Side-chain swaps in a minibinder against a DUF2384 domain-containing protein

The site on this DUF2384 domain-containing protein from a Chloroflexota bacterium mixes aromatic and aliphatic side chains with charged ones, across helices and loops. A binder must cover the greasy surface without stranding polar groups away from water. All structures and binding changes here are computational predictions, unconfirmed by measurement.

Target: MTVASPYADEVRRVRALGIETGDIARATGAAMATVTSWIRSERRPSAGYRDRLMDLVAIVDRLATTMDEAYVPLWLNKPIPALGDERPLIAIRKGRYRDVSRLVAELENSSFA

Starting binder, 84 residues: SKDEEAVKELKALLDELLDAKDAAAVKETIAKLKAFLKKVAKSKPNSEKYQKVKKNALFQIHIYLTMSPDDRKEFAEHAKKLLQ

Backbone model:
Amino acid sequence: MTVASPYADEVRRVRALGIETGDIARATGAAMATVTSWIRSERRPSAGYRDRLMDLVAIVDRLATTMDEAYVPLWLNKPIPALGDERPLIAIRKGRYRDVSRLVAELENSSFA
Amino acid sequence: SKDEEAVKELKALLDELLDAKDAAAVKETIAKLKAFLKKVAKSKPNSEKYQKVKKNALFQIHIYLTMSPDDRKEFAEHAKKLLQ
């Protein structure tokens, strides 16, 4: 197992969609410097950070199929009434992936008029 | 083509939504968008350009129905850029 792991690739891919390092830090609960160490393949995320990172990646991938990529970081940072006025990034940090995933599913299904 | 005509009309209706000044104009324009999308679905338009504009229109309908004017402002700004 190497330090150069798929997590660095996932973080870089999410950033290419416009998700900033600070947004990743907010979603994972990690410090900015910790996220940077993942990008540089200097450290691997611990189990808790890893789970929230992969939850974020899964949500981002789904959002990118339902909306223009420019909207993805904006949507993740806006309070949403269906989440109790919580931002999706913070909901992911708090372990509410299923709630965010359900909302994304509603967006996916609304593409049919 | 039919797809090009649908793209033109969708862009016009989306622009009308983005320029709506009050809740009544928003409601009316959303109804026009939904009716148009239902009408053109009969011809099954499938071009990449049509699908992109349709996806953006459906997303803006979602934003306009679920977010306050202040919260949706940045999305509207991006949508206007995409229409160009």

Every swap is in the binder, and each mutant is compared with the parent, the best design so far.

Phe75→Leu is predicted to be strongly affinity-lowering. In the parent, this helix 4 ring rests against target Tyr71, Leu74, Trp75 and Lys78. The mutant has no reliable placement, suggesting that leucine is too small to fill this aromatic patch.

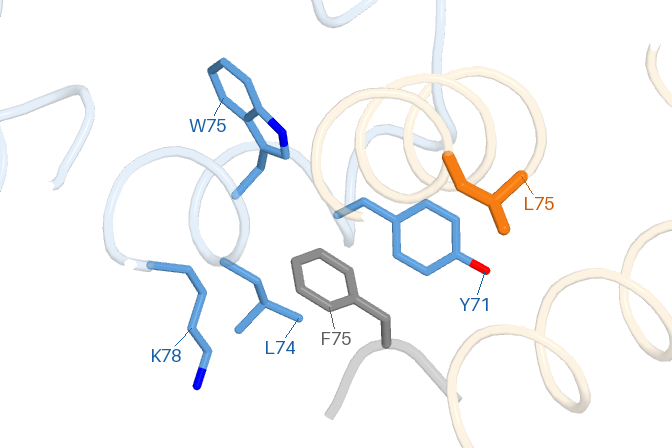
Phe75→Leu overlaid on the parent's pose near target Tyr71, Leu74, Trp75 and Lys78, with the old side chain gray, the new orange and the target blue. These views use one predicted model apiece and draw its polar contacts as dashes; some don't hold up in repeat predictions, and the text doesn't count them.

Glu74→Leu is a large predicted loss for binding. The helix 4 glutamate touches target Leu74 and forms a salt bridge with target Lys78. Leucine cannot pair with that charge, which may explain why no dependable pose emerges in this background.

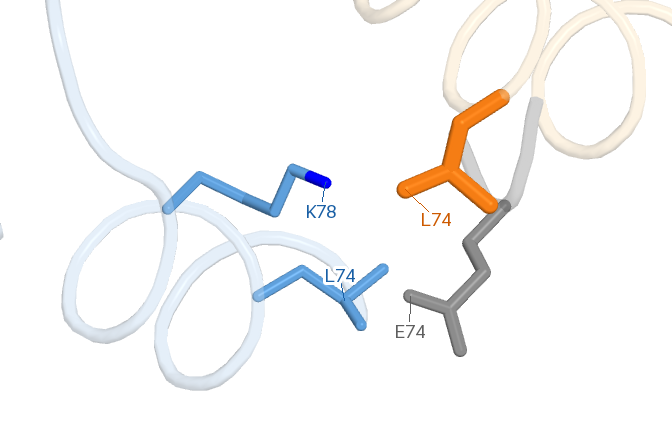
Glu74→Leu beside target Leu74 and Lys78.

Met67→Phe seems, in the model, to enhance affinity and becomes the parent. The methionine, in the loop between helices 3 and 4, meets target Lys78 and Ile80. Phenylalanine keeps these and adds target Trp75 and Pro79, probably because a broad, rigid ring covers this nonpolar surface more fully.

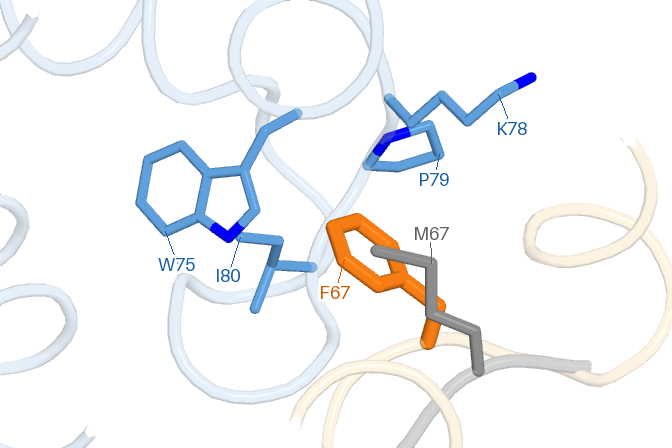
Met67→Phe among target Trp75, Lys78, Pro79 and Ile80.

With His62→Glu + Asp71→Glu introduced, predicted affinity falls sharply. His62, on helix 3, hydrogen-bonds to target Trp75 and touches target Leu107, while Asp71, on helix 4, touches target Pro79. The mutant's pose is uncertain. A carboxylate may suit the greasy surroundings of position 62 poorly, but either swap could be responsible.

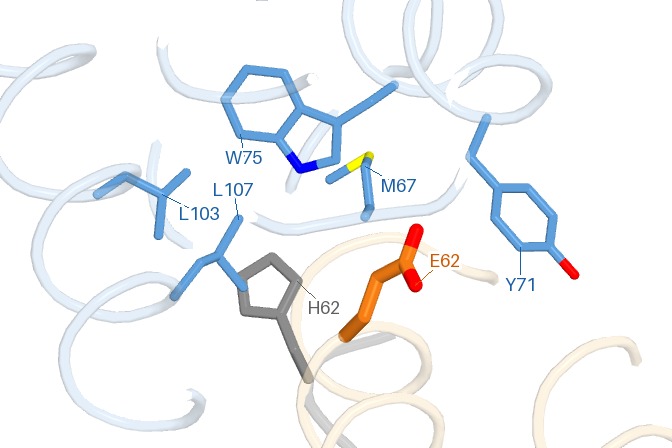
His62→Glu near target Met67, Trp75 and Leu107.

Gln60→Lys + His62→Lys is classed by prediction as affinity-reducing. Position 60 still touches target Tyr71 but loses its hydrogen bond. Lys62 leaves target Trp75 and Leu107 for target Phe112 and the backbone of target Asn109 and Ser111. The binder shifts and Lys55 loses its hold on target Thr65 and Thr66, so the new contacts apparently fail to repay the old.

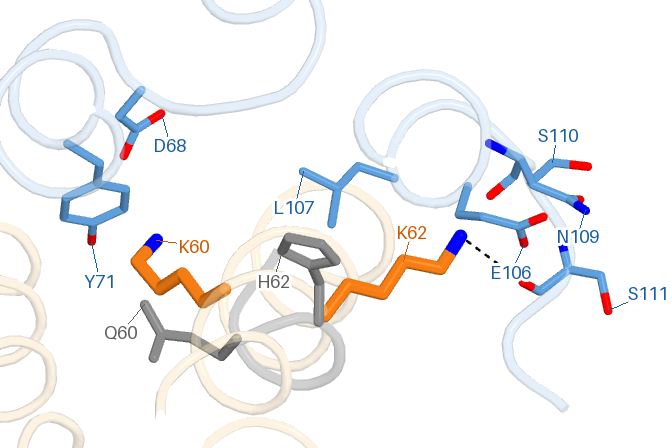
Gln60→Lys + His62→Lys near target Tyr71, Leu107, Asn109 and Ser111.

Between the parent and His78→Leu, the better predicted binder is the mutant, which is carried forward. Leucine preserves this helix 4 position's packing against target Ala70 and Tyr71 while giving up a hydrogen bond to target Asp68. That exposed bond may be worth less than a wholly nonpolar contact.

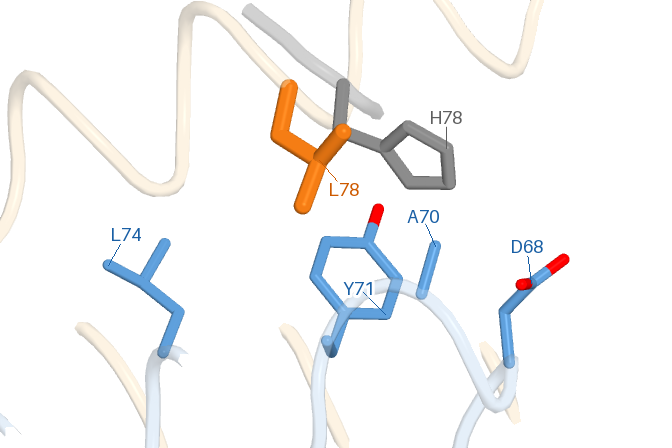
His78→Leu beside target Asp68, Ala70 and Tyr71.

Lys55→Leu is predicted to be markedly affinity-lowering. The helix 3 lysine lies against target Thr66 and hydrogen-bonds to the backbone of target Thr65. Leucine only grazes target Phe112 in a displaced pose that also loses the bond from Gln60 to target Tyr71. The lysine plausibly helps hold the helix in register.

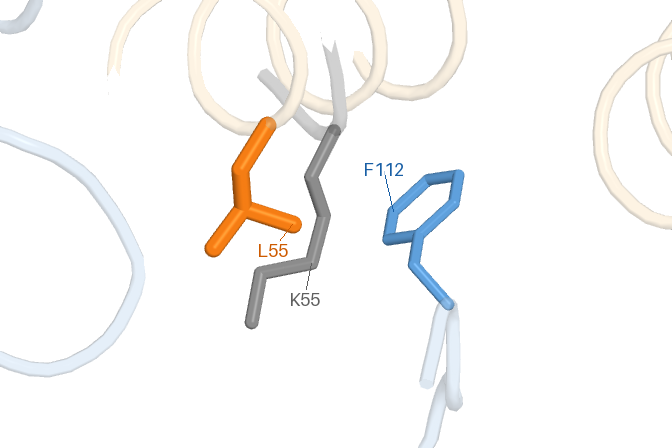
Lys55→Leu near target Phe112, with the parent overlaid on the new pose.

Phe59→Gly + Glu74→Leu is a predicted gain for binding and becomes the parent. Phe59, on helix 3, packed against target Met67 and Tyr71, which glycine scarcely reaches. The binder's Leu74 loses the salt bridge and only brushes its neighbors. Elsewhere, Lys55 gains hydrogen bonds to the backbone of target Ala64 and Asp68, and Lys34 reaches target Phe112. Removing the ring may let helix 3 settle closer. Glu74→Leu alone fared badly in an earlier parent, but Phe59→Gly is not tested separately, so the gain belongs to the pair.

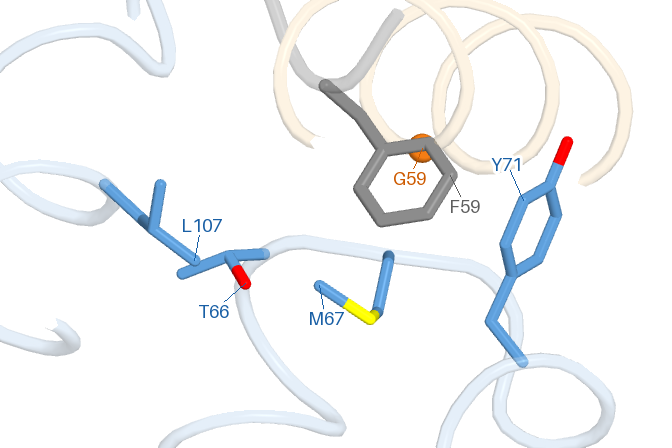
Phe59→Gly facing target Thr66, Met67 and Tyr71.

Asn56→His seems to leave predicted affinity about intact, and the parent stays. The helix 3 asparagine hydrogen-bonds to target Tyr71. Histidine bonds to and packs against both target Tyr71 and Asp68, but Leu37 and Leu58 lose target Phe112, perhaps cancelling the benefit.

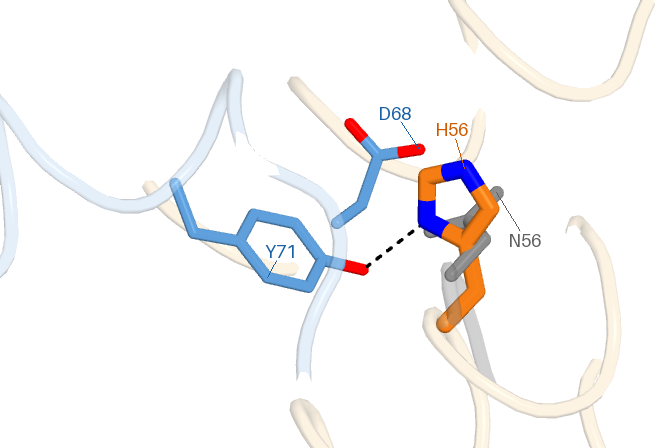
Asn56→His beside target Asp68 and Tyr71.

With Arg72→Leu + Leu74→Glu introduced, computed affinity drops steeply. Position 72, on helix 4, has no lasting target contact in either form. Glu74 restores the salt bridge to target Lys78, yet the backbone hydrogen bonds linking Lys55 to target Asp68 and Asn56 to target Tyr71 disappear. The salt bridge evidently does not guarantee a better design, though the two swaps' effects cannot be separated.

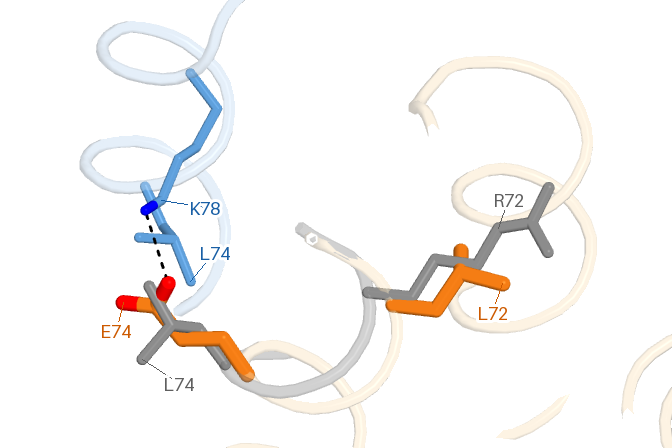
Arg72→Leu + Leu74→Glu with target Leu74 and Lys78.

Gly59→Ala + Thr66→Ile is classed as strongly affinity-reducing in the prediction. Alanine touches target Tyr71, while isoleucine, at the end of helix 3, keeps target Ile80 but trades target Trp75 for Leu107. The same backbone bonds at Lys55 and Asn56 vanish, as might happen if added bulk at either position props the helix away.

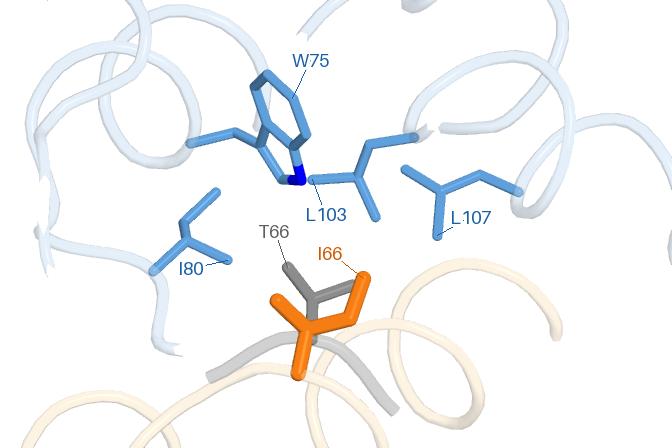
Thr66→Ile among target Trp75, Ile80, Leu103 and Leu107.

Between the parent and Lys52→Asn, the parent is the better predicted binder by far. This helix 3 lysine only skims target Asp68, and asparagine makes no persistent contact. The backbone bonds at Lys55 and Asn56 are again lost. Attraction between the lysine and aspartate may matter, but so faint a contact does not explain the size of the drop.

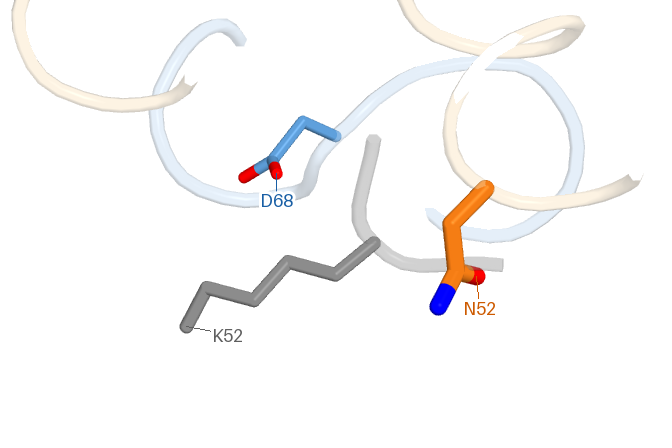
Lys52→Asn near target Asp68.

Lys34→Tyr + Phe67→Tyr is predicted to be strongly affinity-lowering. Tyr34, on helix 2, keeps target Phe112 and adds target Ser110. Tyr67 gains a hydrogen bond to the backbone of target Trp75 but loses target Pro79. Burying a hydroxyl may be costly, although the contacts do not clearly account for the result or single out either swap.

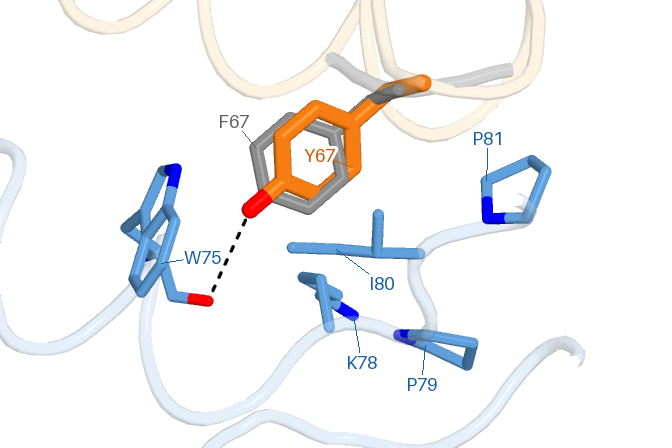
Phe67→Tyr among target Trp75, Lys78, Pro79 and Ile80.

Ile61→Met + His62→Ile is a predicted loss for binding. Position 61, previously without a stable contact, just reaches target Ser111. Ile62 retains the histidine's packing on target Thr66, Met67 and Leu107 but cannot make its hydrogen bonds to target Ser111 and the target Thr66 backbone. Those bonds may be the missing ingredient, though Phe75 also loses target Trp75.

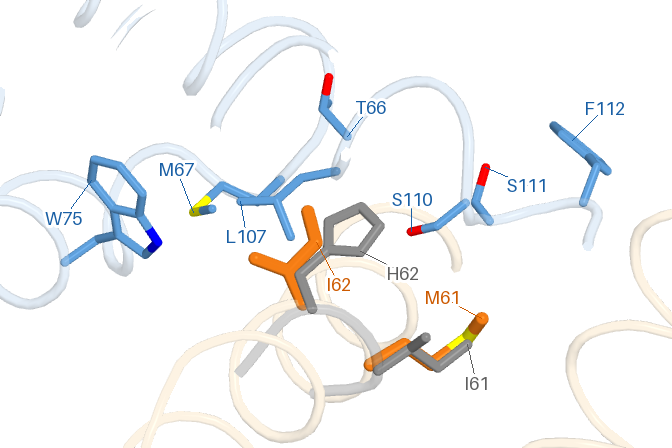
Ile61→Met + His62→Ile near target Thr66, Met67, Leu107 and Ser111.

Thr66→Val + Ala79→Gly seems to leave modelled affinity roughly unchanged, and the parent is retained. Valine keeps target Ile80 and exchanges target Trp75 for Leu103. Position 79, on helix 4, only grazes target Tyr71 as either residue.

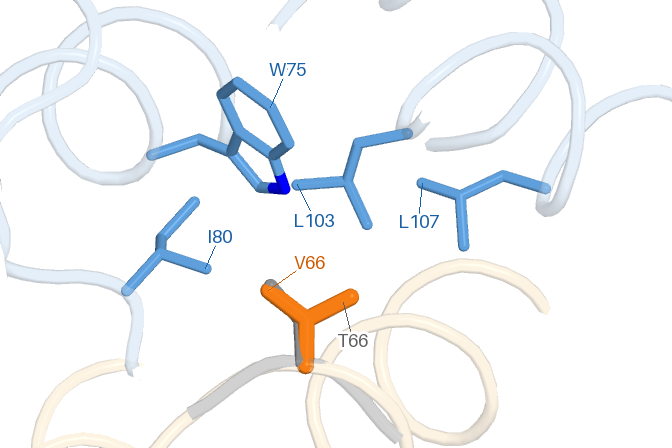
Thr66→Val, from the double mutant, near target Trp75, Ile80 and Leu103.

With Thr66→Val introduced alone, predicted affinity falls. Valine makes the same exchange, but now Lys55 loses its backbone bond to target Asp68, Leu58 leaves target Ser111 and Leu78 leaves target Ala70. Threonine appears to fit better despite its similar shape, and Ala79→Gly apparently offsets the cost in the double mutant.

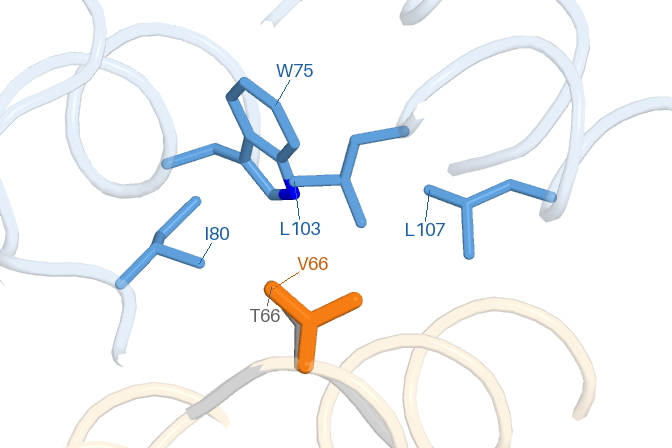
Thr66→Val alone near target Trp75, Ile80 and Leu103.

The best design carries Phe59→Gly + Met67→Phe + Glu74→Leu + His78→Leu. It has a confidently modelled interface and is predicted to bind far better than the starting binder.

Final binder: SKDEEAVKELKALLDELLDAKDAAAVKETIAKLKAFLKKVAKSKPNSEKYQKVKKNALGQIHIYLTFSPDDRKLFAELAKKLLQ

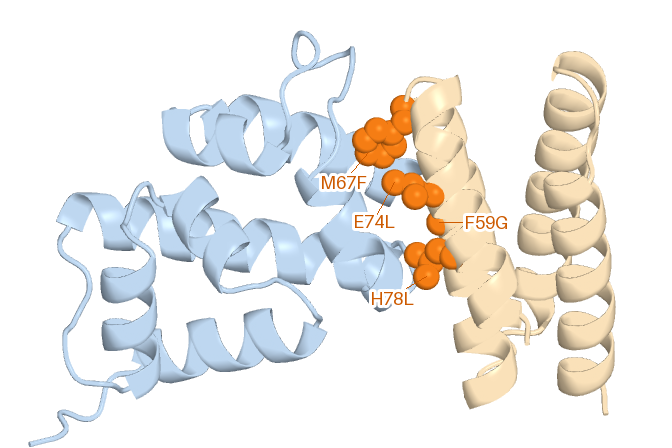
The final complex, with the target pale blue, the binder pale orange and side chains that differ from the start as orange spheres.

The predictions favor nonpolar cover for the target surface running from Ala70 to Ile80, supplied by the binder's Phe67, Phe75, Leu78 and Leu82. They also favor polar residues along helix 3: Lys52 and Lys55 near target Asp68, Asn56 or His56 and Gln60 at target Tyr71, His62 bonding to target Thr66 and Ser111, and Thr66 against target Trp75. Gly59 is favored together with Leu74, while Lys34, Leu37, Lys38 and Leu58 surround target Phe112. The predictions argue against shrinking Phe75 or replacing Lys52 or Lys55 with uncharged residues and, less certainly because the swaps were paired, against replacing His62, adding a hydroxyl at 67 or adding bulk at 59 and 66. An extra contact is a poor trade when it disturbs the backbone hydrogen bonds along helix 3.